Side-chain recognition between a minibinder and a DUF3240 family protein

The target is a DUF3240 family protein from Pseudomonas, or possibly one domain of it.

Target sequence: MPNLRITLLLPLSLEEKVSDYFLCDPSIGVFTSRVVSVHGLSNSMLNSAEQVMGSAKETEIVVVVDEERFELWISEFERLFTSSGIRYWSTPIYRSGVLV

The binder has 94 residues and starts from this sequence: SEEEREKRARKNLRLRRLRGGGERARREFREAKAAGALSEADERAILEILKDDVKFVYDLLRKFGKIPEAEHRREIDEVNSLRSPNDVFDYLLG

Predicted complex (target, then binder):
């Protein structure tokens, strides 16, 4: 069954809520998070210091979702985090597994 | 049942993660309060943020069927009744 790799960039203030969402969703397995510097954001998404630097610190989350469920999943996610400034993109996963 | 035990275990894991962050938030709140850095308005704002964060988790637990509707309603009502940041911390950590 094909899966999608979803990469999210989100404001630091939303990290806990988005992580909580993924921890509660039984269809979500393992995800990773890290703090990254994001460039190219509009000034409306930056505070005063960030506008001077031209970048912001954000959380990057990588999560895997079932492709068959993607549209329902993203629709619910968008509803919960509407107007949040979260960016996301997806890529197909050719193969995945767990070495045991 | 195994299903009920599993649902309770996932709820407890979720609440333990929130409690872990809650212990840091409690320490930070206590330090700021002891330093005289918090106005009464600051404490009210902190209280509302904390309540919203806890209710968000319970709403997720309800959404994904990890708790029944009666439990969700009861916990939301309890959270809405809390009167201070310390009450929320006690609720989370008790």

The target's site comprises a helical stretch from E16 to C24, the loop residues D25 and P26, and a further helical patch formed by E76, R79, L80 and F81. All structures and effects on binding described here are computed predictions, not measurements. Each variant is made from, and compared with, the best design so far, called the working design. Replacements are always in the binder.

The first variant, R14H+L60F, alters the binder's first and second helices. The starting design has no reliably modelled position on the target, so neither old residue has known partners. In the prediction, this variant seems to bind less strongly than the starting design. It also finds no definite position, leaving no contacts to explain the difference, and is set aside.

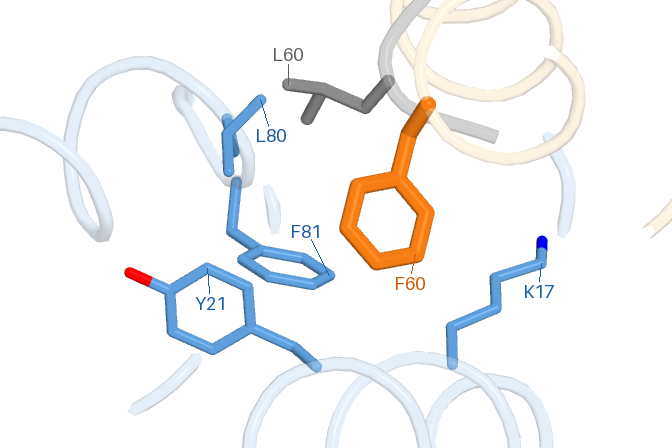
L60F near target K17, Y21, L80 and F81, with the old binder overlaid on the new pose, the old side chain gray, the new one orange and target residues blue. Throughout, dashed lines are the polar contacts of just the one model drawn; only those that persist from model to model count as bonds in the text.

F56W enlarges an aromatic residue in the second helix, again one without known partners. If tested, it is predicted to come out ahead of the working design. A defined complex appears, in which W56 rests against target K17, D20, L80 and F81 and hydrogen bonds to the backbone of K17. Tryptophan offers a broader ring system than phenylalanine, along with an NH donor, and probably anchors the binder by using both. W56 is kept.

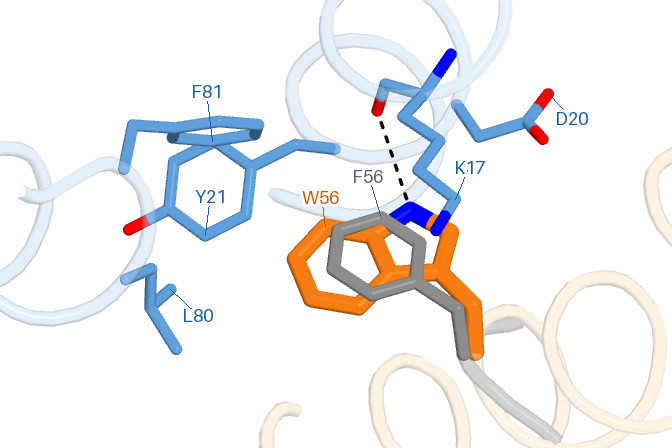
F56W with target K17, D20, Y21, L80 and F81.

In R10L+F64A, the first-helix R10 only grazes target P26, while the second-helix F64 lies against target Y21, C24, D25 and P26. The pair is expected to lower affinity sharply. The complex is no longer reliably placed. Removing a ring with such broad contact is a plausible cause, although the arginine's share cannot be separated.

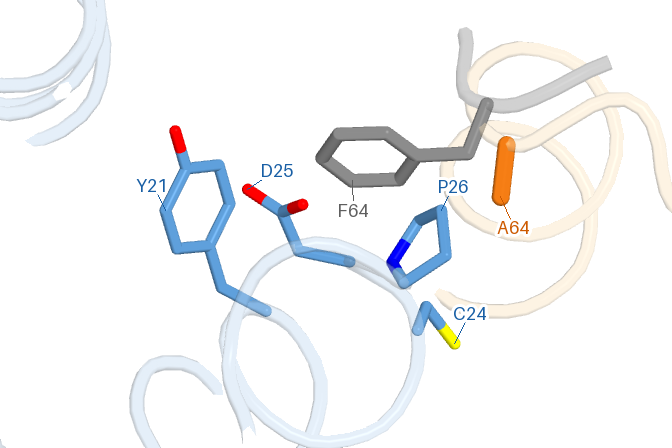
F64A with target Y21, C24, D25 and P26.

K66T shortens a binder loop residue that leans on target C24. Taken alone, this variant may well bind more tightly than the working design, according to the prediction. T66 has no lasting target contact, and binder W56 loses touch with target L80, so the contacts do not explain the gain. T66 is carried forward.

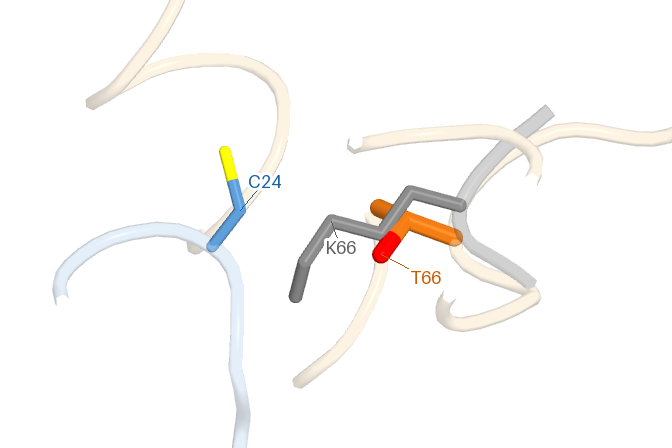
K66T with target C24.

L61P+F64H changes the second helix at L61, which brushes target C24, and at F64, whose ring covers target Y21, C24, D25 and P26. The predicted effect on affinity is strongly detrimental. No dependable arrangement of the complex remains. Proline lacks a backbone NH and tends to disrupt helices, which makes it a suspect, but this pair cannot apportion the loss.

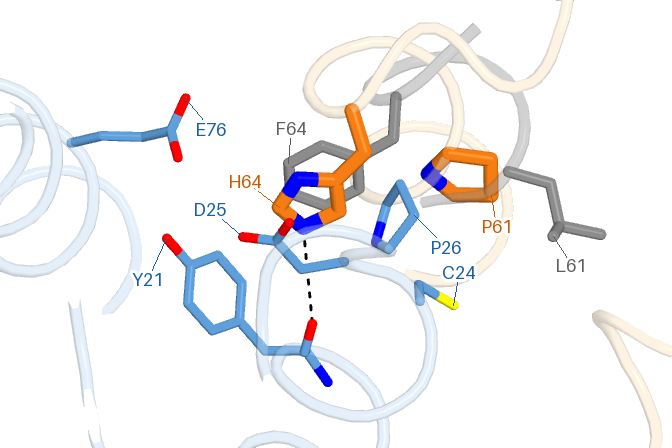
L61P+F64H with target Y21, C24, D25, P26 and E76.

L60I exchanges isomers at a second-helix position that sits against target D20, Y21 and C24. If we introduce it, we should expect looser binding. Isoleucine touches the same residues, while binder L61 gains contact with target C24 and binder K63 with target L80. The loss may therefore be a matter of shape, since isoleucine branches closer to the backbone and is somewhat less comfortable in a helix. L60 stays.

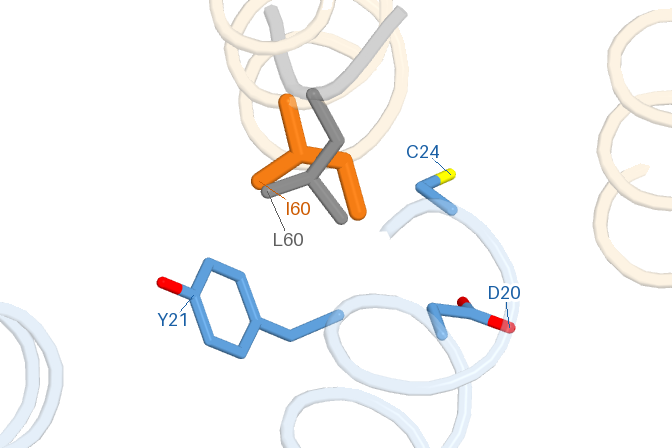
L60I with target D20, Y21 and C24.

G21R adds a side chain in the first helix, where glycine makes no persistent contact. The modelled variant appears to bind more strongly than the working design. Binder R21 lies along target E16 and forms salt bridges with E16 and D20. These acids are about one helical turn apart, a spacing that probably suits arginine's broad, positive tip. Replacing glycine may also steady the binder's helix. R21 is adopted.

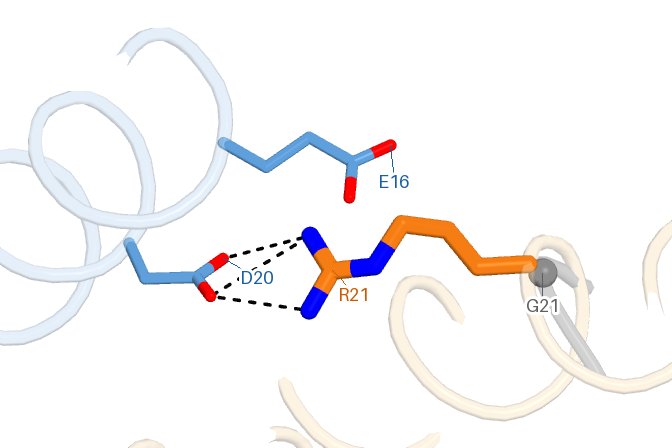
G21R with target E16 and D20.

D52Y+V57A alters the second helix, where D52 forms a salt bridge with target K17 and V57 lightly touches target D20. If tested, it is expected to fall far behind the working design. Y52 still meets K17 but cannot pair with its charge, A57 has no stable contact, and binder W56 loses contact with target D20. The missing salt bridge and the looser packing could each contribute.

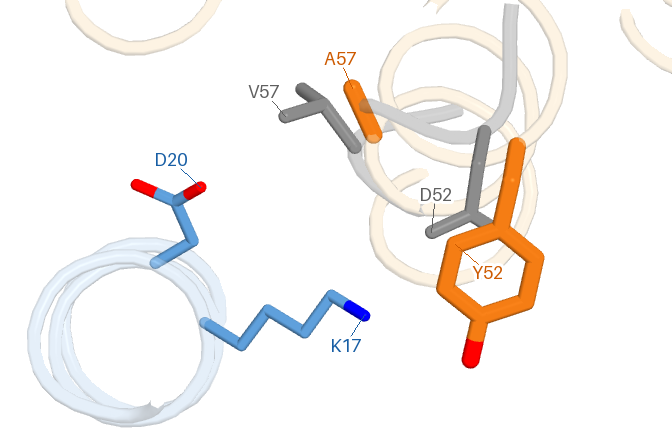
D52Y+V57A with target K17 and D20.

T66R places a long, positive side chain at the loop position where threonine stays clear of the target. It is expected to lower affinity. R66 hydrogen bonds to the backbone of target C24, but binder R10 loses contact with target P26. Since lysine also fares worse than threonine, a flexible cation here may cost more than its contact returns. T66 remains.

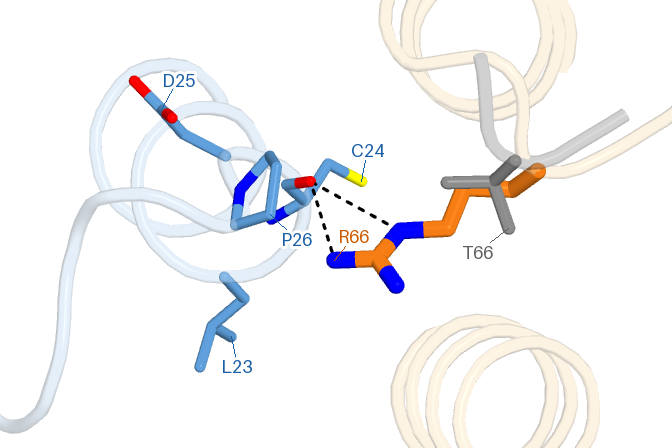
T66R with target L23, C24, D25 and P26.

W56F+T66L changes the tryptophan, modelled here against target K17, D20, L80 and F81 with its backbone hydrogen bond, and the non-contacting loop threonine. The prediction is that this variant may well bind far less tightly than the working design. F56 retains only K17 and F81, while L66 reaches target C24. Binder R14 and D53 gain salt bridges to target D20 and K17 respectively, but R14 loses its hydrogen bond to target L23 and binder F64 leaves target P26. The earlier gain from F56W points to the lost tryptophan, though leucine may contribute.

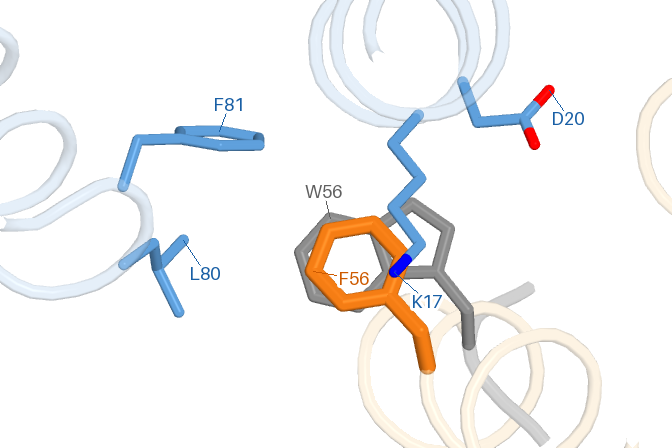
W56F with target K17, D20, L80 and F81.

F64L keeps a hydrophobic residue against target Y21, C24, D25 and P26 but removes its ring. The computed effect on affinity is severely detrimental. The binder no longer settles in a credible position. Because this replacement is made alone, it suggests that hydrophobicity is not enough here and that a flat face matters.

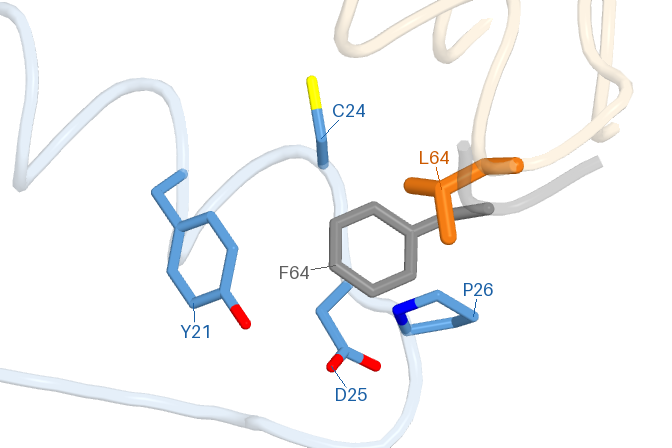
F64L with target Y21, C24, D25 and P26.

D52E lengthens the binder acid that pairs with target K17. If we introduce it, binding is predicted to hold steady. E52 preserves the salt bridge, presumably because the flexible lysine accommodates either length. With nothing gained, the working design keeps D52.

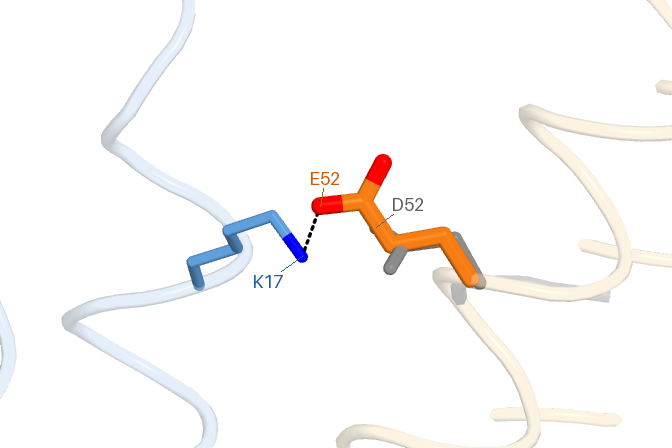
D52E with target K17.

L60F, now on its own, puts a ring where leucine meets target D20, Y21 and C24. The modelled variant seems to bind much less strongly than the working design. Its placement on the target becomes uncertain. Together with the isoleucine result, this suggests a snug space that fits leucine and tolerates neither extra bulk nor different branching well.

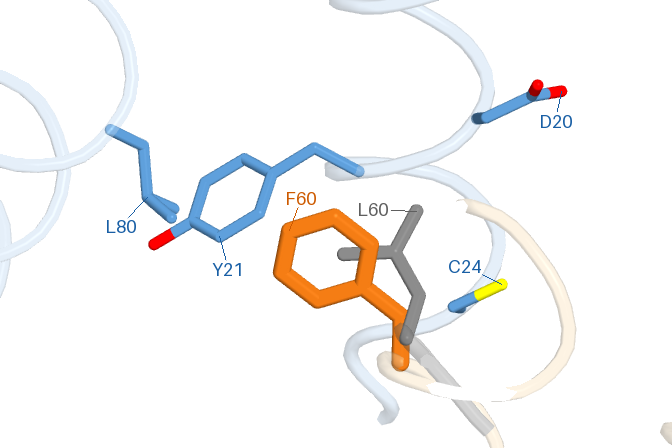
L60F with target D20, Y21, C24 and L80.

R14M+G65D changes the first-helix R14, which contacts target L23 and C24 and hydrogen bonds to the L23 backbone, and the loop residue G65, which has no regular partner. If tested, the pair should come out ahead of the working design, by prediction. M14 gives up the hydrogen bond but lies against target D20, L23 and C24, and binder R10 and L61 gain contact with C24. D65 stays off the target. Methionine may suit the nonpolar L23 and C24, while aspartate could act through the loop's shape, so neither earns sole credit. Both are kept.

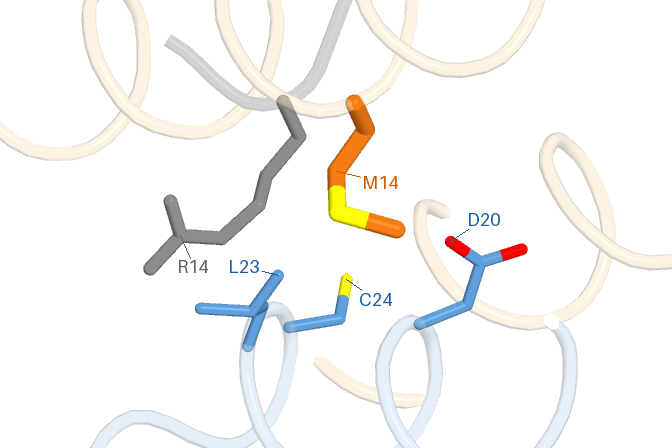
R14M with target D20, L23 and C24.

F64H by itself substitutes a smaller, more polar ring for the one covering target Y21, C24, D25 and P26. It is expected to leave affinity about intact. H64 holds C24, D25 and P26, while binder W56 picks up Y21. Binder R21 loses its salt bridge to target E16, and binder K63 no longer rests on target Y21 and E76. A flat ring apparently suffices, which casts further suspicion on proline in L61P+F64H, although that pair was made in an earlier design. F64 is retained.

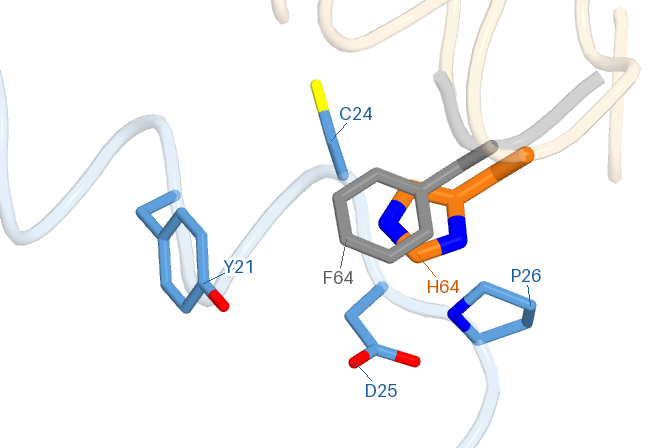
F64H with target Y21, C24, D25 and P26.

F64H+T66Y combines that ring exchange with a replacement of the loop threonine, which now just skims target C24. This variant may well bind as tightly as the working design, the prediction suggests. H64 behaves as before, and Y66 contacts C24 and hydrogen bonds to its backbone. Binder R10 gains a hydrogen bond to the backbone of target L23, while binder L61 loses C24. Added contact from position 66 again brings no evident benefit, and the pair is not adopted.

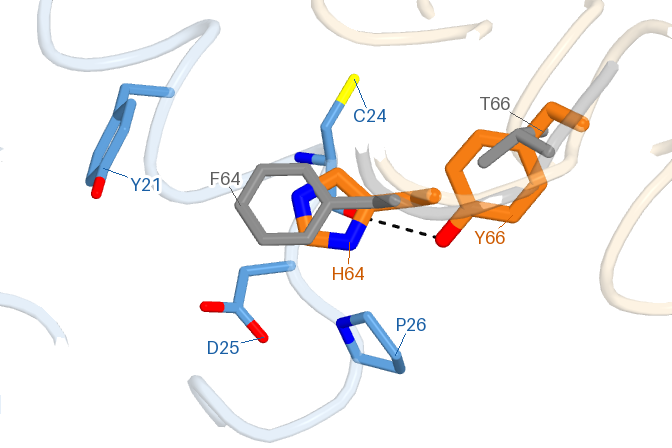
F64H+T66Y with target Y21, C24, D25 and P26.

L13M changes a first-helix residue that lies against target L23. No appreciable effect on affinity is expected. M13 keeps the contact, and binder R10 gains a hydrogen bond to the L23 backbone. Either nonpolar side chain seems adequate, and L13 stays.

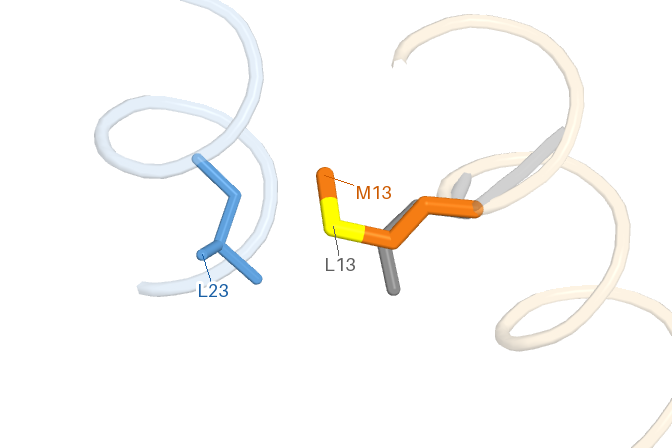
L13M with target L23.

K63E+F64L alters neighbors in the second helix. K63 touches target Y21 and forms a salt bridge with target E76, close to the like-charged R79, while F64 covers target Y21 through its contacts with that residue, C24, D25 and P26. If we introduce the pair, we should expect much looser binding. E63 pairs with R79 but faces the like charge of E76. L64 misses P26, and binder W56 loses its hydrogen bond and its contact with target D20. F64L alone was already very damaging in an earlier design, so the charge reversal's effect remains unknown.

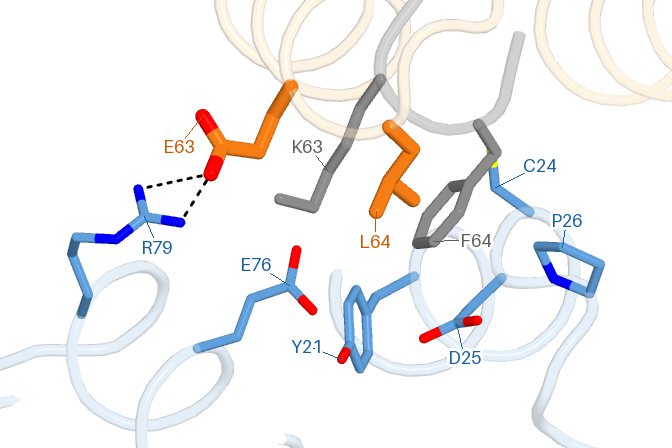
K63E+F64L with target Y21, C24, D25, P26, E76 and R79.

The best design overall carries R14M+G21R+F56W+G65D+K66T. Its interface is modelled with confidence, and it is predicted to bind far better than the starting design.

Final sequence: SEEEREKRARKNLMLRRLRGRGERARREFREAKAAGALSEADERAILEILKDDVKWVYDLLRKFDTIPEAEHRREIDEVNSLRSPNDVFDYLLG

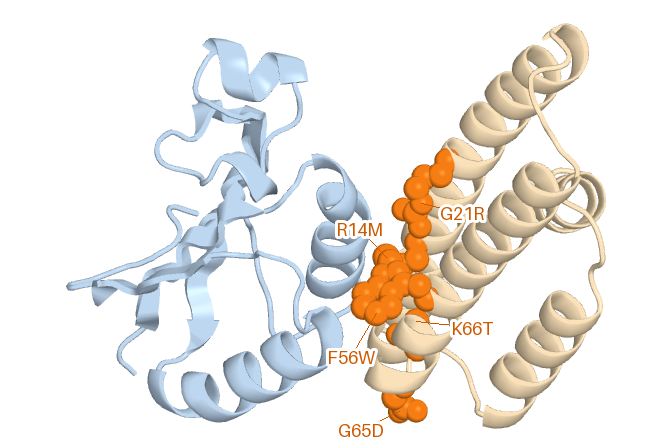
The whole final complex, with the target pale blue, the binder pale orange and side chains that differ from the start shown as orange spheres.

The predictions favor a binder whose second helix presents well-fitted nonpolar shapes. Position 56 calls for tryptophan, spanning target K17, D20, L80 and F81 and donating a backbone hydrogen bond. Position 60 prefers leucine against target D20, Y21 and C24. Position 64 needs a flat ring, phenylalanine or histidine, over target C24, D25 and P26.

From the first helix, the favored design presents arginine at position 21 to target E16 and D20, supported by binder R17 pairing with D20 and binder R24 with E16. Leucine or methionine at 13 meets target L23, as does methionine at 14, which was tested only alongside D65. Either acid serves at position 52, although its salt bridge is not among the final design's contacts.

The predictions argue against shrinking W56, putting isoleucine or phenylalanine at 60, removing the ring at 64 and, less directly, placing proline within the second helix. At loop position 66 they favor threonine over lysine or arginine, even though the longer side chains touch the target more.